# Substitutions in a minibinder against D,D-heptose 1,7-bisphosphate phosphatase

The target is D,D-heptose 1,7-bisphosphate phosphatase from Balneolaceae, or possibly one domain of it. The binder's site consists mostly of loops and mixes basic side chains with aromatic, polar and acidic ones.

Target sequence: MNKAFFLDRDGTLNIDYNYVHTPEEWTWCNGALDALQWMKERKFKIIVVTNQSGIARGRYTEQHVQDLHRWVDKELAKRDLHIDDWYYAPHHPKHDPDNKHAPEDRKPGTGMFEKAAAKHDIDFSKSYMAGDKITDLKPAIELNMTPFFIRSRHEANQDKKWLKRYEIPAFDNIGQVISSPYFQ

Starting binder, 67 residues: MEIAKVKLDESDDGDEVLLIRFYDPEINPDPKKGELEDAILIVVNGKTIEEIDKLGEEKTKEFLESL

Modelled complex:
Amino acid sequence: MNKAFFLDRDGTLNIDYNYVHTPEEWTWCNGALDALQWMKERKFKIIVVTNQSGIARGRYTEQHVQDLHRWVDKELAKRDLHIDDWYYAPHHPKHDPDNKHAPEDRKPGTGMFEKAAAKHDIDFSKSYMAGDKITDLKPAIELNMTPFFIRSRHEANQDKKWLKRYEIPAFDNIGQVISSPYFQ
Amino acid sequence: MEIAKVKLDESDDGDEVLLIRFYDPEINPDPKKGELEDAILIVVNGKTIEEIDKLGEEKTKEFLESL
Repeated sequence: MNKAFFLDRDGTLNIDYNYVHTPEEWTWCNGALDALQWMKERKFKIIVVTNQSGIARGRYTEQHVQDLHRWVDKELAKRDLHIDDWYYAPHHPKHDPDNKHAPEDRKPGTGMFEKAAAKHDIDFSKSYMAGDKITDLKPAIELNMTPFFIRSRHEANQDKKWLKRYEIPAFDNIGQVISSPYFQ
Repeated sequence: MEIAKVKLDESDDGDEVLLIRFYDPEINPDPKKGELEDAILIVVNGKTIEEIDKLGEEKTKEFLESL
């Protein structure tokens, strides 16, 4: 079974401009490319799991998201980097009343993680999740992965008592995670 | 570096957010534009317009001073 590094997209890999869906809106977070290089060298399956309710809200389409992720793949390939797979959740409970999209895929649900593990033969107990919201990390607790909290540039009201209760370490970017004592 | 856009919106999680996006109008937008172009996304749930304006000004100042 493979070890994986699960990554949130917006606020972890790219700057969260809200509803990022075009290449022109993509700006890498500090340390993101260094982290991807480190994960490649250590033979992690690199898996992106992202909530994209802009689809259910009608702000952009699934095609926009797929085209953006393909463009990111091409940009990474120029640097001899890669992401092994992308999973996105179009659903939102208030904007998809007929559940046209699978509601279990939206974080804090585990659906995207379970699909990745089935496809890539992932051992969750050897795997990690990094994200900038508590809803990104709740699946990690449920699936027995090691969570890392990323402080984003926007002022988010995250429940610090929850982070403390589960002893979840916090970092300013994903580059600090991979250089931390956790991986010494 | 200057403010290019200020917008109140709803985030993916349903939070009310203030987006402030920055540009340098004197810099040619090639690869370095991405390094100088940035944004602040601020959760403003339950705040009055006056509180939002003040918070936006404070966070803009902090961001510009960090450059």

At the start, the binder's acidic stretch from D9 to D13 meets target R57, R59, R106 and K133, while its second and third strands rest against target Y17. None of these binders has been made or tested, so all structures and binding effects are predictions. Each round alters the best design so far, called the parent sequence.

1. The substitution is D9F, in the first strand. Predicted outcome: a large loss of affinity. Binder D9 hydrogen-bonds to target N18 and forms a salt bridge with target R59. Phenylalanine's side chain can do neither, which may be why the variant cannot be placed reliably on the target.

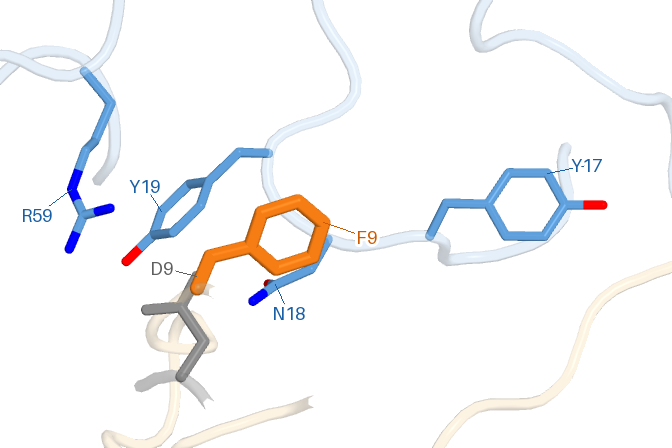
D9F near target N18 and R59, with the old side chain gray, the new one orange and target residues blue. These views use one predicted model apiece and draw its polar contacts as dashes; the discussion ignores those that don't recur across predictions.

2. The predicted effect of G34P+E35K+D38G on binding, judged against the parent sequence, is an improvement. Binder position 38, in the third strand, trades a salt bridge with target R153 for a backbone hydrogen bond to target Y17, against which binder L36 now settles. Loop positions 34 and 35 make no lasting contact before or after. No single substitution can be credited, and all three carry forward.

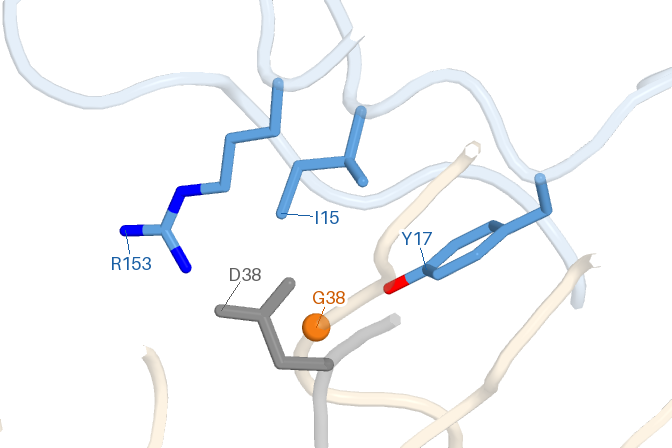
D38G with target I15, Y17 and R153.

3. Versus the parent sequence, E10D is predicted to bind far worse. Binder E10, in the first strand, holds target N18 and Y19 through its backbone and pairs with target R57. The variant has no dependable placement. Aspartate keeps the charge but is one carbon shorter, so reach may matter here.

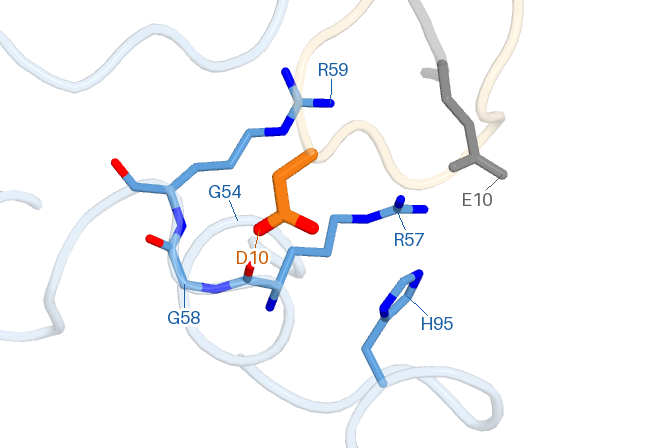
E10D overlaid on the parent's pose, near target R57 and R59.

4. Next is K59D, in the binder's helix. Predicted outcome: a large drop in affinity. The lysine forms a salt bridge with target E155, whereas the variant finds no convincing bound arrangement. An acid here plausibly turns attraction into repulsion.

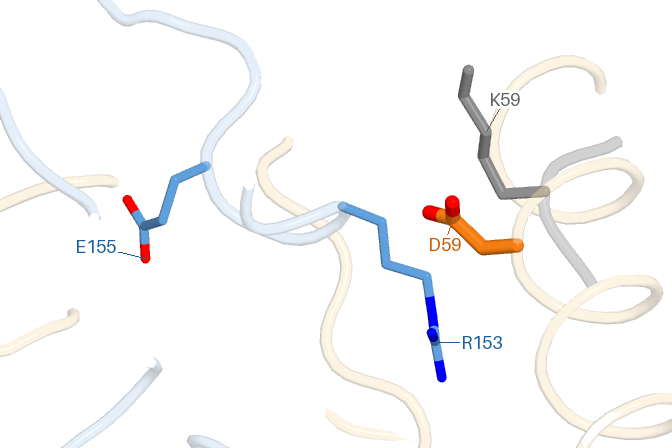
K59D with target R153 and E155.

5. The computed effect of R21M+A39I+L41E is a large reduction in binding relative to the parent sequence. Binder R21, in the second strand, lies against target Y17 and hydrogen-bonds to its backbone, while methionine only grazes it. In the third strand, I39 adds contact with target R153, and E41 leaves target D16 and H154 to pair with that arginine. The binder shifts, and its S11 and D12 lose some contacts. The substitutions' separate effects are unresolved.

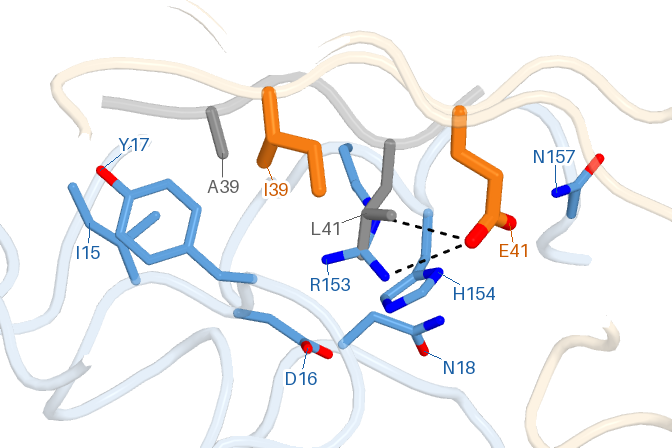
L41E and A39I with target D16, Y17, R153 and H154.

6. Compared with the parent sequence, R21Y is expected to bind better. Tyrosine preserves both the packing against target Y17 and the hydrogen bond to its backbone. Binder L19 moves from target Y17 to N18, and binder K59 gains contact with target H154. An uncharged ring may suit this aromatic neighbor better than arginine does. R21Y is kept.

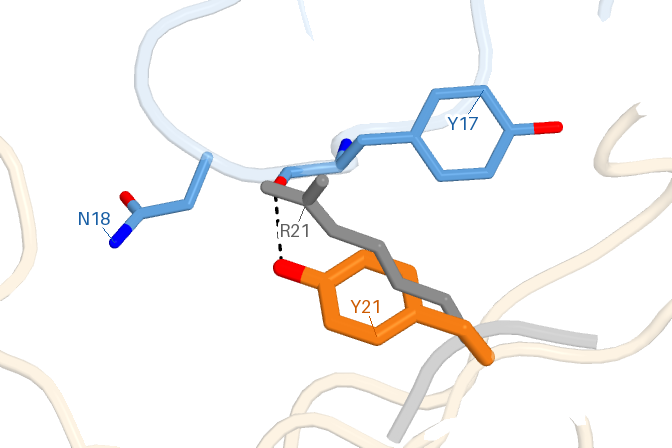
R21Y with target Y17 and N18.

7. This round combines E10D+E37K+L41R. Predicted outcome: much lower affinity. Binder position 10 loses target R57 and Y19, while position 37 stays peripheral. Arginine at 41 pairs with target D16, but sits near the positive target K133. The backbone hydrogen bonds from binder positions 41 and 43 to target H154 disappear, as does binder D15's salt bridge with target R153. E10D was harmful alone and could account for much of the loss.

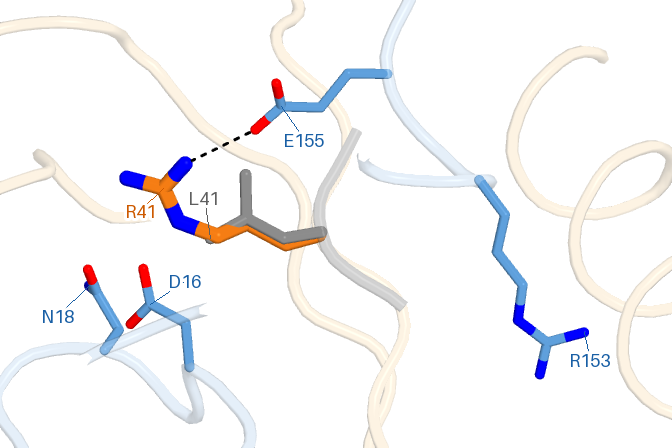
L41R with target D16, N18, R153 and E155.

8. The modelled effect of E37N, judged against the parent sequence, is a reduction in binding. This third-strand glutamate only brushes target I15, Y17 and T27. Asparagine still brushes the first two, and binder D13 gains a salt bridge with target K133. These contacts do not explain the decline.

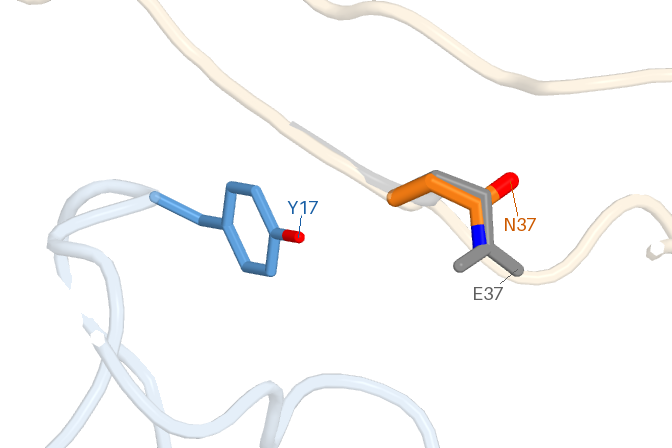
E37N with target Y17.

9. Versus the parent sequence, K5E is predicted to bind about equally well. Neither residue at this first-strand position keeps hold of the target, which probably explains why reversing the charge is tolerated. The parent retains K5.

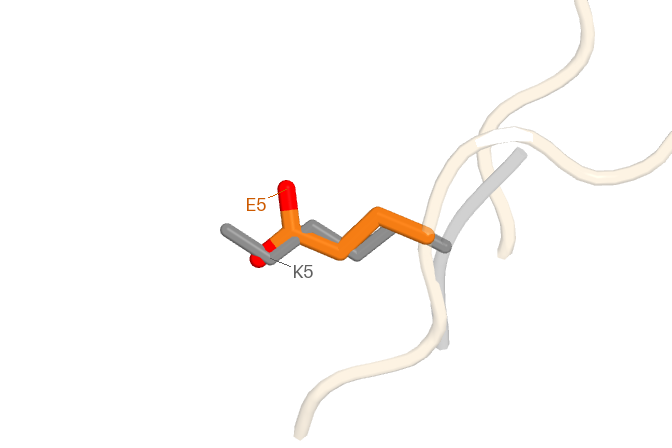
K5E, with no target residue near enough to draw.

10. The substitutions are E10I+L41K. Predicted outcome: a loss of affinity. Isoleucine keeps the backbone hydrogen bond to target Y19 but loses target N18 and R57. Lysine pairs with target D16 and hydrogen-bonds to target N18, yet gives up leucine's backbone bond with target H154. Binder D15 and G38 also lose their links to target R153 and Y17, respectively. The new polar contacts apparently fail to compensate, though neither substitution is isolated.

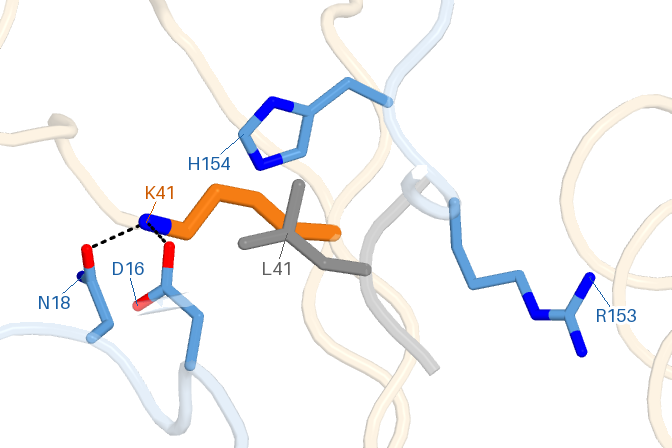
L41K with target D16, N18, R153 and H154.

11. The predicted effect of Y21L+T48S is an improvement in binding over the parent sequence. Leucine still rests against target Y17 without bonding to its backbone, suggesting that this hydrogen bond is dispensable. Binder loop position 48 has no stable contact either way, while binder K35 gains hydrogen bonds to target T27 and the backbone of target W26. Credit cannot be divided, and both substitutions carry forward.

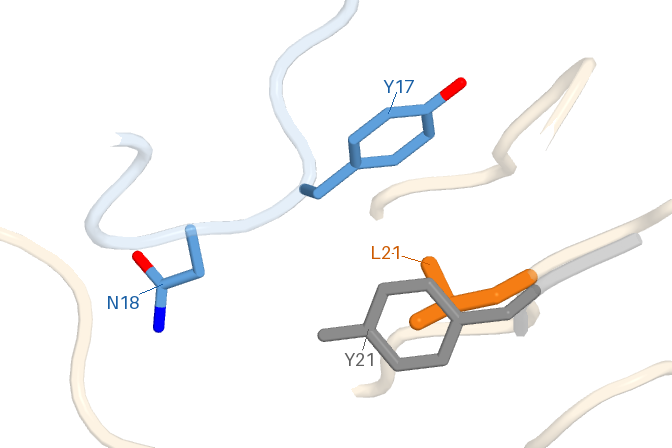
Y21L with target Y17 and N18.

12. Against the parent sequence, D9L+D12E is expected to bind far worse. Leucine loses the salt bridge with target R59 and only skims target N18. In the binder's loop, glutamate keeps most of D12's contacts, including target S53 and the salt bridge with target R106. Between them, binder E10 loses its backbone bonds to target N18 and Y19, and binder S11 its bond to Y19. Removing D9 is a plausible cause, but the longer acid may contribute.

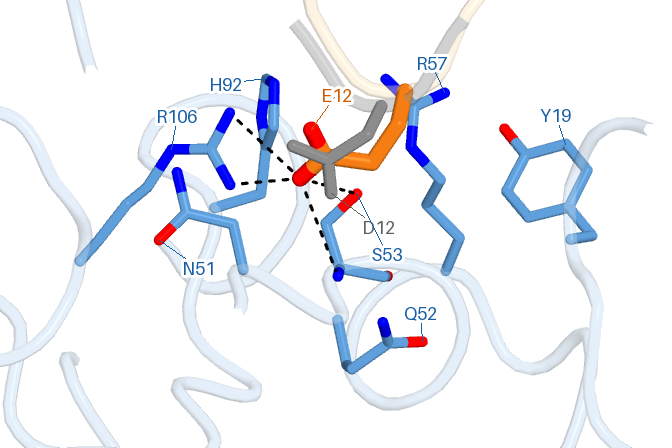
D12E with target N51, S53, R57, H92 and R106.

13. E10D returns, alone, on the current parent sequence. Predicted outcome: a large loss of affinity. As in round 3, no trustworthy complex emerges, again suggesting that glutamate's length is needed to reach target R57 while the binder backbone holds target N18 and Y19.

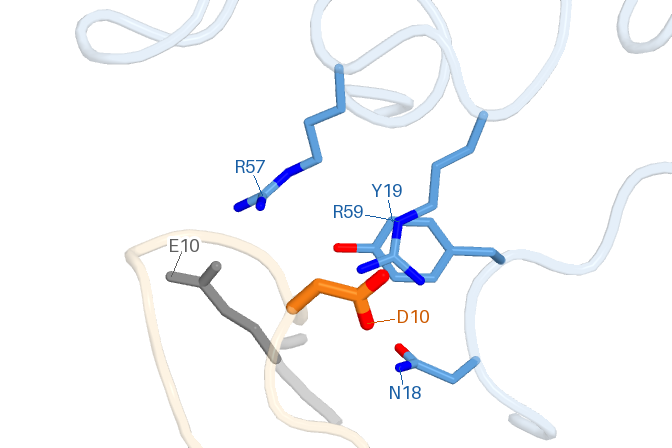
E10D overlaid on the parent's pose, with target N18, Y19, R57 and R59.

14. The computed effect of D12Y+I42T, relative to the parent sequence, is a large reduction in binding. Tyrosine lies against target Y19 and N51 but forfeits the bonds to target R106 and H92. Binder I42, in the third strand, presses against target H154 and E155, whereas threonine scarcely reaches H154. Lost charge pairing, lost packing or both could be responsible.

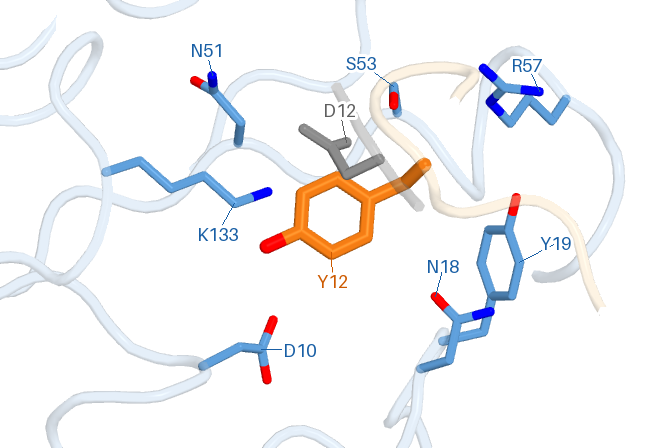
D12Y with target Y19, N51, S53 and R57.

15. Versus the parent sequence, D9S is predicted to bind worse. Serine keeps the hydrogen bond to target N18 but loses the salt bridge with target R59. The decline is milder than with phenylalanine in round 1, consistent with both interactions contributing. D9 stays.

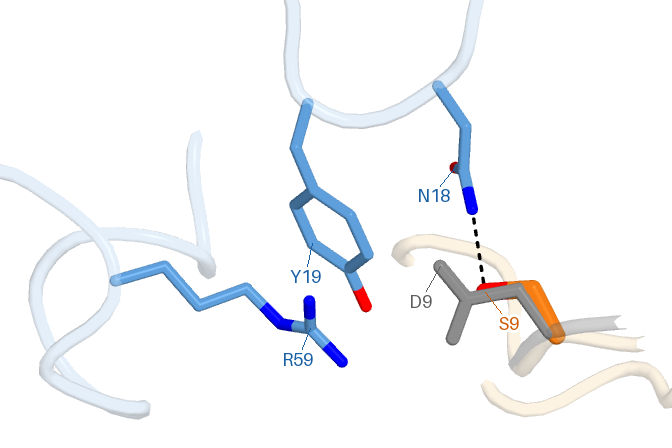
D9S with target N18, Y19 and R59.

The best design comes from round 11. It differs from the start by R21L+G34P+E35K+D38G+T48S and is predicted to bind far better, with a confidently modelled interface.

Final sequence: MEIAKVKLDESDDGDEVLLILFYDPEINPDPKKPKLEGAILIVVNGKSIEEIDKLGEEKTKEFLESL

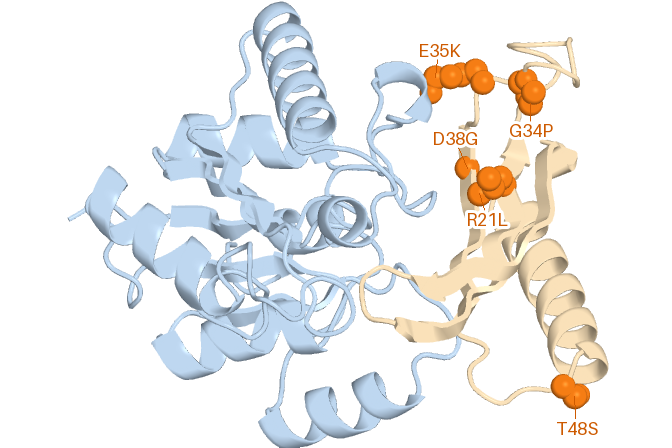
The final complex, with the target pale blue, the binder pale orange and side chains that differ from the start as orange spheres.

The predictions favor a binder with precisely placed acids: aspartate at 9 for target N18 and R59, glutamate at 10 for target R57, and aspartate at 12 for target S53 and R106. They also favor an uncharged leucine or tyrosine at 21 against target Y17, and lysine at 59 opposite target E155. Hydrophobic binder residues 40 to 43 line the target loop around H154, with L41 and V43 bonding to its backbone. The preferences at 12, 41 and 42 are less certain, since those positions changed only in combinations. The modelled results argue against shortening E10, replacing the acids at 9, 10, 12 or 37, putting a charge at 41 or an acid at 59, and trading backbone hydrogen bonds for new salt bridges.